# Reshaping a minibinder against a mycobacterial HAD family hydrolase

The target is a HAD family hydrolase from Mycobacterium, possibly a single domain of it: MRWDSIIFDFDGVVAVNSQAVAFDVLADAIANFGVTLSRHDMFERYLGWRGEQILDHVERAYGIHIERSVLDPVRAKIHRRLLRDVRKDPTLTALLRLRVQRFICSVNKTHFIENLLGALEIAEYFPRTTIFGEQTDCRFKPHPDIYLACLREHGLDPLRTCAVEDSVAGVRAARAAGLHVYGLVNGLPAHLRSDYAVQLVRAGADRVIDDFQEVAQ

The site is mostly helical and rich in basic side chains. We start from an 88-residue minibinder: MKSKKELFKLLLENDELFDAFFQAYALSAKEGKEEEAREVLDDALRRLGLDDGEYLKEFMEIIDEYLEENGNNVSQEDFFNWIRKRYG

Structure prediction before any mutation:
Amino acid sequence: MRWDSIIFDFDGVVAVNSQAVAFDVLADAIANFGVTLSRHDMFERYLGWRGEQILDHVERAYGIHIERSVLDPVRAKIHRRLLRDVRKDPTLTALLRLRVQRFICSVNKTHFIENLLGALEIAEYFPRTTIFGEQTDCRFKPHPDIYLACLREHGLDPLRTCAVEDSVAGVRAARAAGLHVYGLVNGLPAHLRSDYAVQLVRAGADRVIDDFQEVAQ
Amino acid sequence: MKSKKELFKLLLENDELFDAFFQAYALSAKEGKEEEAREVLDDALRRLGLDDGEYLKEFMEIIDEYLEENGNNVSQEDFFNWIRKRYG
Repeated sequence: MRWDSIIFDFDGVVAVNSQAVAFDVLADAIANFGVTLSRHDMFERYLGWRGEQILDHVERAYGIHIERSVLDPVRAKIHRRLLRDVRKDPTLTALLRLRVQRFICSVNKTHFIENLLGALEIAEYFPRTTIFGEQTDCRFKPHPDIYLACLREHGLDPLRTCAVEDSVAGVRAARAAGLHVYGLVNGLPAHLRSDYAVQLVRAGADRVIDDFQEVAQ
Repeated sequence: MKSKKELFKLLLENDELFDAFFQAYALSAKEGKEEEAREVLDDALRRLGLDDGEYLKEFMEIIDEYLEENGNNVSQEDFFNWIRKRYG
């Protein structure tokens, strides 16, 4: 199948290890409040969640209070660690070299995305106008707002555009925007991939994939 | 004299140095707290074996530059992003 356009999620898709780094840092911050959450716990429960939503749930589940101001140093630390350690799947670069339009739709801040694209040495494939980060007038995933904004701004045909997502919320957002959706599992811990693939299909993923070469088919 | 890329790399590799650096900035933004700011940062540098005085001088100069351009801003995200643009 041939696509005119591909819209990538960023965390866990373009930046294959970014969710693991983010969860480790956030879990360490939560531990200061007496709640221990492993990397497994974070992936199983909170993949696709924003930090604020995770803290809301932790407060309710454990009966504690966590100031939201803790998220600023958490985000700064995640950014520092990712500038050092961010990785991409080797098959991504081959896909980026094909003649297709390429976009990013992410809940992350645009400047974080740009910095990490630089660290991944793929910034040339994503001019600023193709990056759709956090926006004040868009509801977060699973709402389709960010995908619809991208489609509208660039005049993309939803029937000729696919999305690549790694989270239930992200799959739901892309499906609600009318896009064909690949569920990518290569950023997940290996022991969670099978169960999470089922969740991505139930959320509306048209296909679950292990690498980006399957998108070019 | 230490290169800007060397200073940035130290901040990426050492979370406690970054935390002390931001704390020193926050103290420097307050009236009468400059000596305490230098002490916080110097202590972190000493624990890393970087106590030749040159690192402290270089990091304090970065703090002064940030204060001149951005004033008192409590965001670690903004602070780090500015440093990355200049030194990264």

The binder's first, second and fifth helices meet the target from Asp72 to Arg84, and also at Lys109 and Asn115. All structures and binding outcomes here are computed rather than measured.

## Variant 1: Leu11Val/Asp15Trp

Binder Leu11 grazes target Arg80, while Asp15 forms salt bridges with target Arg80 and Arg81. These replacements are predicted to leave the binder far less able to bind than the start. No reliable pose emerges; lost charge pairing may contribute.

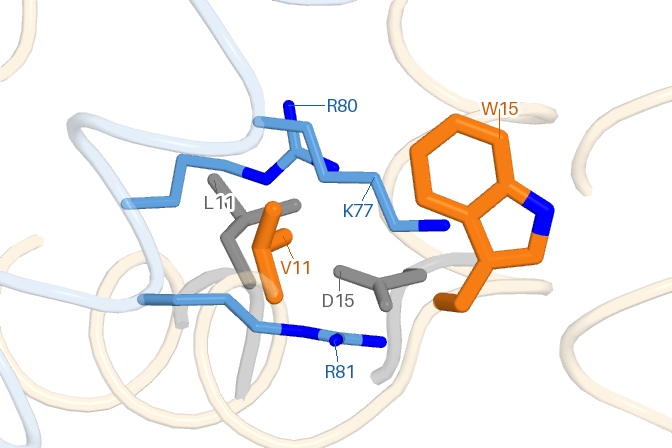
Asp15Trp and Leu11Val overlaid on the starting pose near target Arg80 and Arg81, with old side chains gray, new ones orange and target residues blue. Dashes in these pictures mark polar contacts in a single prediction; the text follows the consensus of the predictions, so the two can differ.

## Variant 2: Gln76Arg/Asn81Leu

In binder helix 5, Gln76 contacts target Asp72 and Pro73, and Asn81 hydrogen-bonds to target Asn115. This variant is expected to lose much of its affinity. Its placement is uncertain, though another positive charge may suit this basic surface poorly.

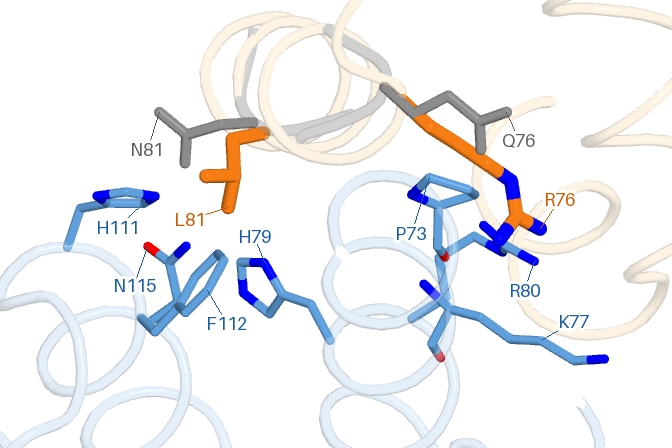
Gln76Arg and Asn81Leu overlaid on the starting pose near target Pro73 and Asn115.

## Variant 3: Glu13Gln/Lys85His

Binder Glu13 brushes target Arg84, and Lys85 has no lasting partner. With the start as baseline, the pair raises predicted affinity and becomes the current lead. Neither new residue gains a contact, so the interface offers no clear explanation.

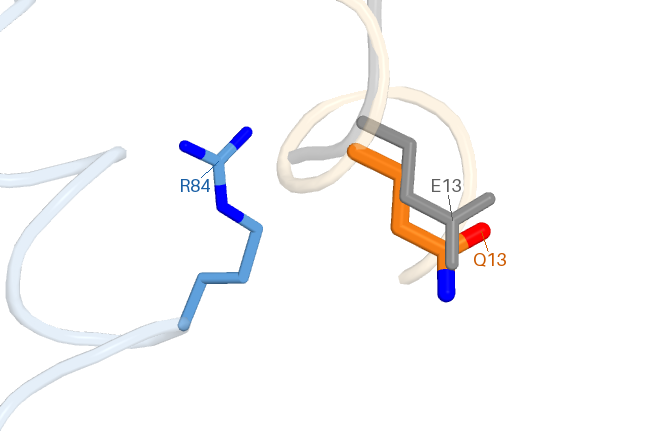
Glu13Gln beside target Arg84.

## Variant 4: Asp15Tyr/Glu77Trp/Asn81Thr

Binder Asp15 pairs with target Arg80 and Arg81, Glu77 pairs with target Lys109, and Asn81 now hydrogen-bonds to target His79. With these replacements, the modelled binder falls far below the current lead. It finds no convincing pose, perhaps because bulky aromatics displace acids facing basic residues.

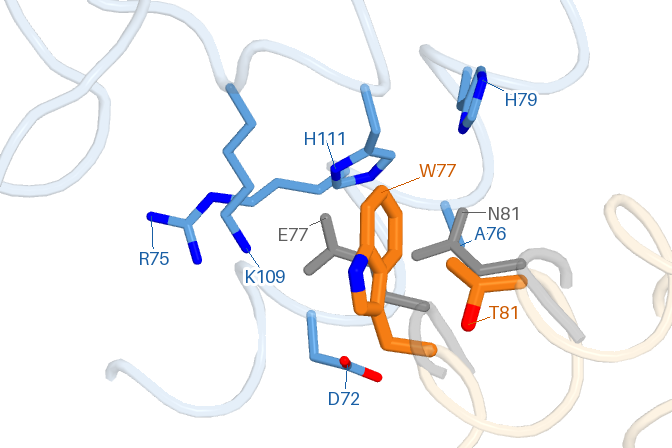
Glu77Trp and Asn81Thr superposed on the earlier pose near target His79 and Lys109.

## Variant 5: Gln76Leu/Glu77His

Binder Gln76 and Glu77 both make backbone hydrogen bonds to target Asp72, and Glu77 also contacts target Arg75 and Lys109. In silico, replacing them should lower affinity sharply. There is no dependable pose, but losing the Lys109 salt bridge is again a plausible cause.

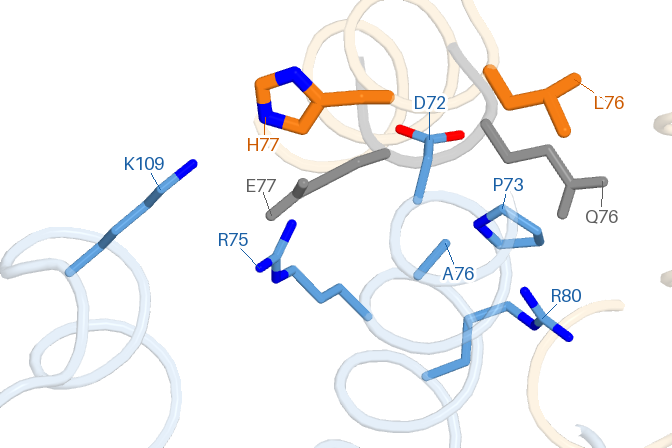
Glu77His and Gln76Leu superposed on the earlier pose near target Asp72 and Lys109.

## Variant 6: Leu12Ile/Arg84Ala

Binder Leu12 contacts target Arg80, Leu83 and Arg84; the binder's own Arg84 lies against target Leu83 and hydrogen-bonds to Asn115. This variant is predicted to be far better able to bind, and becomes the current lead.

Ile12 keeps target Leu83, Ala84 only skims target Asn115, and binder Phe8 now reaches Leu83. Removing a long, positive side chain may relieve crowding and repulsion, although neither replacement is tested alone.

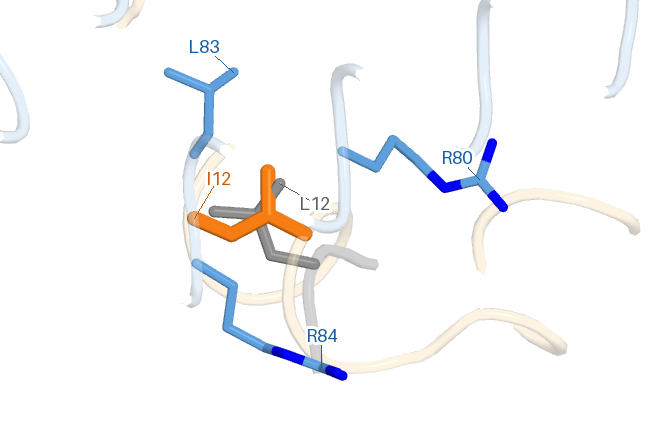
Leu12Ile beside target Arg80, Leu83 and Arg84.

## Variant 7: Asp15Glu/Phe22Leu/Asn81Ile

Binder Asp15 pairs with target Lys77, Arg80 and Arg81, Phe22 has no stable contact, and Asn81 hydrogen-bonds to target His79. The variant is expected to gain affinity, and all three replacements carry forward.

Ile81 nestles against target His79, His111 and Phe112, with a backbone hydrogen bond to Asn115. Glu15 retains the bridge to target Arg81, and Leu22 brushes target Ala76. Covering those rings with a nonpolar side chain probably helps, though the credit cannot be separated.

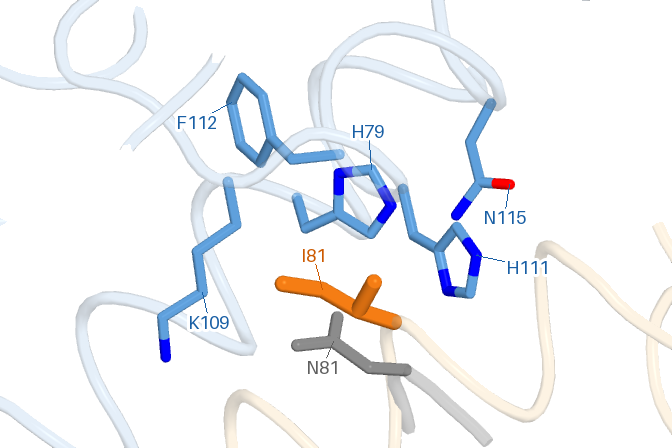
Asn81Ile among target His79, His111 and Phe112.

## Variant 8: Ile12Glu/Leu22Tyr/Phe80Val

Binder Ile12 and Phe80 both rest on target Leu83, Phe80 also covers target His79 and Arg80, and Leu22 grazes target Ala76. Relative to the current lead, predicted affinity drops steeply. Glu12 hardly reaches Leu83, Val80 loses it, and Tyr22 finds no partner, suggesting that hydrophobic cover of this leucine matters.

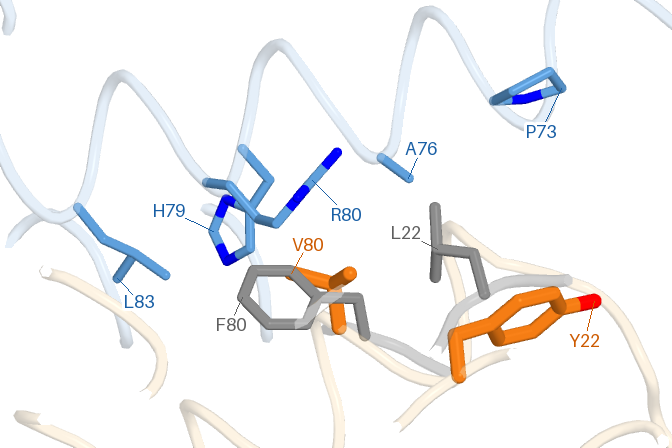
Phe80Val and Leu22Tyr with target Ala76, His79 and Leu83.

## Variant 9: Ile12Leu/His85Gln

Binder Ile12 lies against target Leu83 and Arg84, while His85 now contacts target His111 and Asn115 and hydrogen-bonds to Glu114. With both replaced, the modelled binder roughly matches the current lead, which stays. Leu12 keeps Leu83, and Gln85 hydrogen-bonds to His111 and Asn115, perhaps offsetting the lost Glu114 bond.

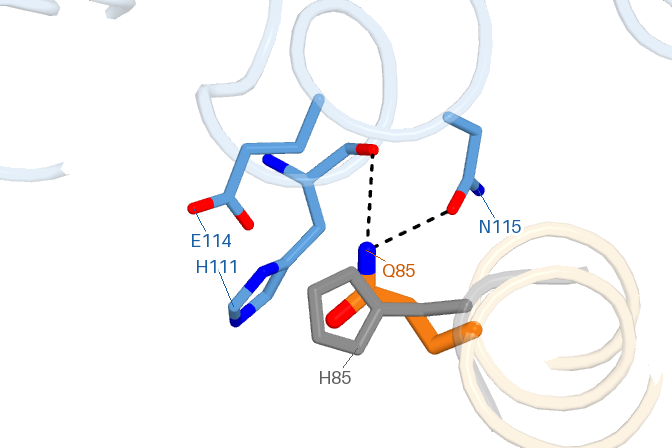
His85Gln beside target His111, Glu114 and Asn115.

## Variant 10: Leu48Asn/Asn70Phe

Binder Leu48 and Asn70, in helices 3 and 4, make no persistent target contact. In silico, these replacements should leave affinity about the same, and they are not kept. Both new residues also stay off the interface, the likely explanation.

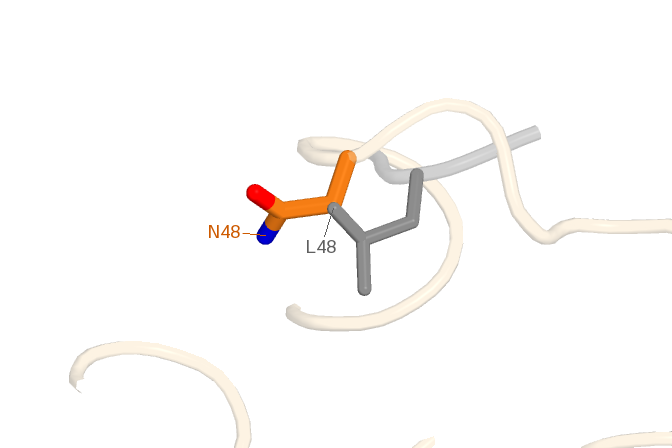
Leu48Asn, with no target residue near enough to draw.

## Variant 11: Phe18Tyr/Asp19Ser

In binder helix 2, Phe18 lies across target Ala76, Lys77 and Arg80, and Asp19 pairs with that lysine. This variant is predicted to be less able to bind. Tyr18 hydrogen-bonds to the target backbone at Ala76 and Lys77, but Ser19 loses contact; the new bonds apparently fail to repay the lost salt bridge and lysine packing.

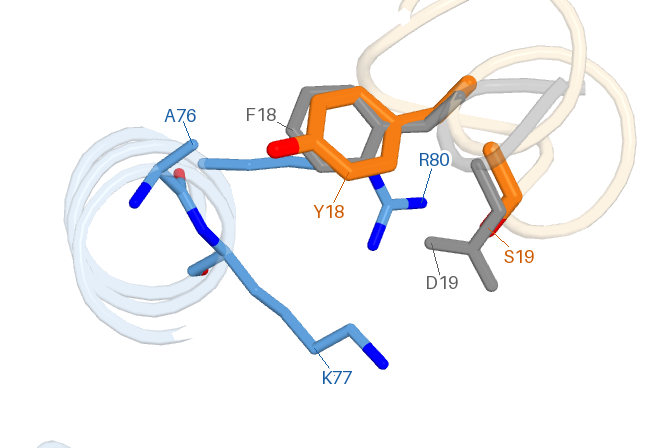
Phe18Tyr and Asp19Ser near target Ala76, Lys77 and Arg80.

## Variant 12: Glu15Gln/Gln76Met

Binder Glu15 leans on target Arg80 and pairs with Arg81; Gln76 makes only its backbone bond to target Asp72. The variant is expected to keep about the affinity of the current lead, which stands. Gln15 loses the salt bridge, while Met76 settles against target Asp72 and Pro73. The effects may cancel, or both may be small.

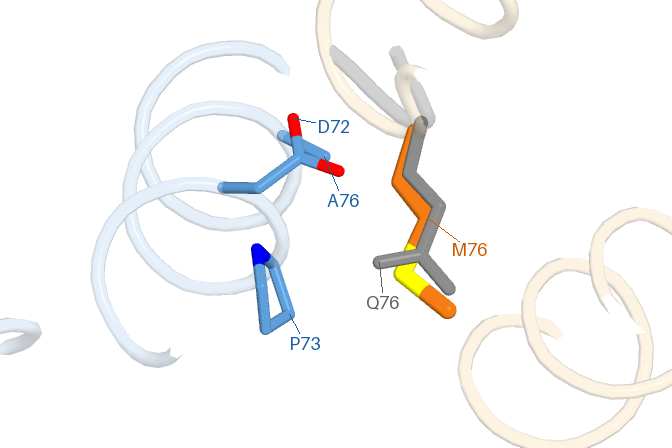
Gln76Met beside target Asp72 and Pro73.

## Variant 13: Leu22Phe/Phe80Leu

Binder Leu22 skims target Ala76, and Phe80 covers target His79, Arg80 and Leu83. Against the current lead, this pair lowers computed affinity. Leu80 keeps those partners and adds Ala76, Phe22 makes no lasting contact, and binder His85 loses its bond to target Glu114. The ring at position 80 may seat helix 5 better.

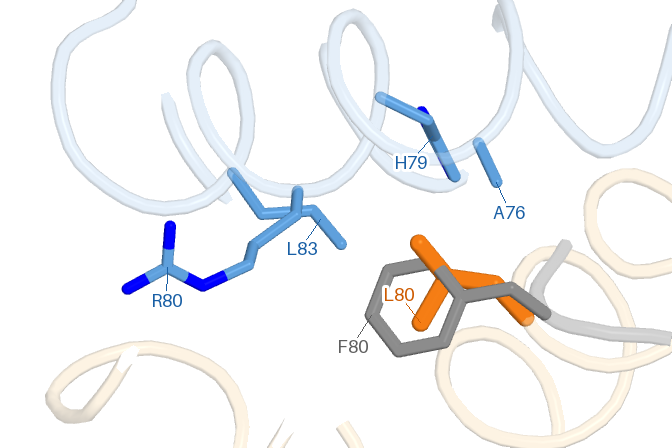
Phe80Leu against target His79, Arg80 and Leu83.

## Variant 14: Phe8Leu/Gln76Phe

Binder Phe8 touches target Leu83, and Gln76 has its backbone bond to target Asp72. With these replacements, the binder is predicted to outperform the current lead, and takes its place.

Leu8 lets go of the target, while Phe76 keeps the backbone bond and lies against target Asp72 and Pro73. Aromatic rings pack well on proline, a plausible source of the gain, though Leu8 may also contribute.

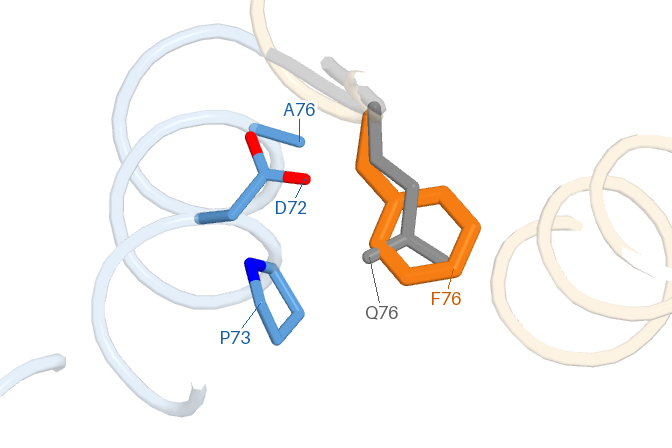
Gln76Phe beside target Asp72 and Pro73.

## Variant 15: Glu77Asp/Ile81Arg

Binder Glu77 pairs with target Lys109, and Ile81 sits against target His79, His111 and Phe112. In silico, this variant should lower affinity greatly.

The shorter Asp77 hydrogen-bonds to His79 but loses Lys109. Arg81 gives up Phe112 and brings positive charge near that same lysine, and binder His85 loses its bonds to target Glu114 and Asn115. Attraction to Lys109 has probably turned into repulsion.

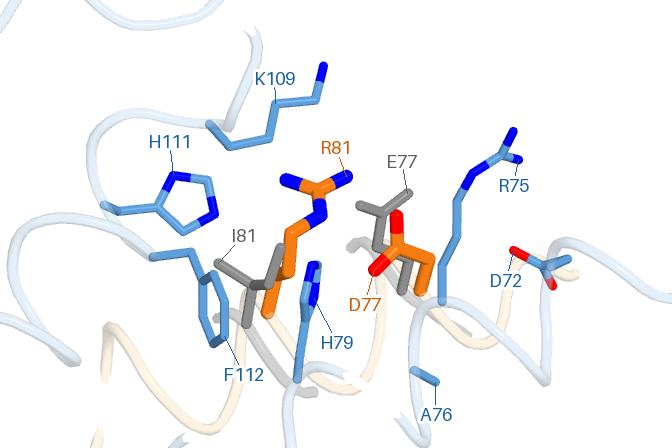
Glu77Asp and Ile81Arg near target His79, Lys109 and His111.

## Variant 16: Leu11Tyr/Glu15Leu/Phe18Leu

Binder Leu11, Glu15 and Phe18 all contact target Arg80, with Phe18 also covering target Ala76 and Lys77. These replacements are predicted to leave the binder far less able to bind. No trustworthy pose results, so disrupted packing around Arg80 is only a guess.

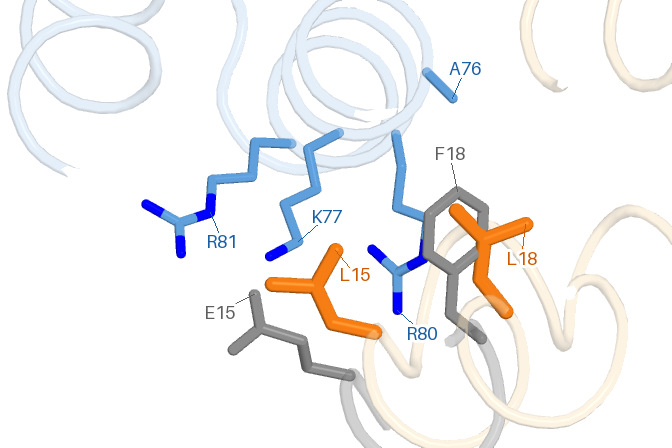
Glu15Leu and Phe18Leu overlaid on the earlier pose near target Lys77 and Arg80.

## What the target wants from a binder

The best design is variant 14, predicted to bind far better than the start. It carries Phe8Leu/Leu12Ile/Glu13Gln/Asp15Glu/Phe22Leu/Gln76Phe/Asn81Ile/Arg84Ala/Lys85His, giving: MKSKKELLKLLIQNEELFDAFLQAYALSAKEGKEEEAREVLDDALRRLGLDDGEYLKEFMEIIDEYLEENGNNVSFEDFFIWIAHRYG

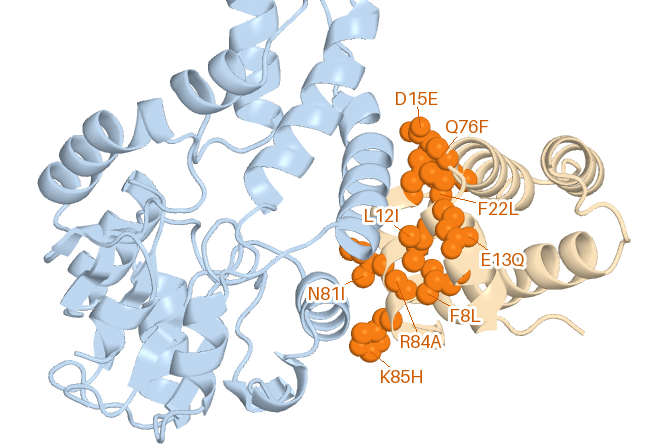
The final complex, with the target pale blue, the binder pale orange and side chains that differ from the start as orange spheres.

The predictions favor a nonpolar center on the binder: isoleucine or leucine at 12 and phenylalanine at 80 over target Leu83, phenylalanine at 18 across target Ala76 to Arg80, and isoleucine at 81 against target His79, His111 and Phe112. The best design also places phenylalanine at 76 on target Pro73 and keeps position 84 small.

Around that center, they favor binder Asp19 and Glu77 opposite target Lys77 and Lys109, an acid or glutamine at 15, and a hydrogen-bonding histidine or glutamine at 85.

They disfavor large hydrophobic residues at 15, an acid at 12, smaller side chains at 80, replacing Phe18 or Glu77, and arginine at 76, 81 or 84. Because every variant combines replacements, each of these single-position preferences remains an inference.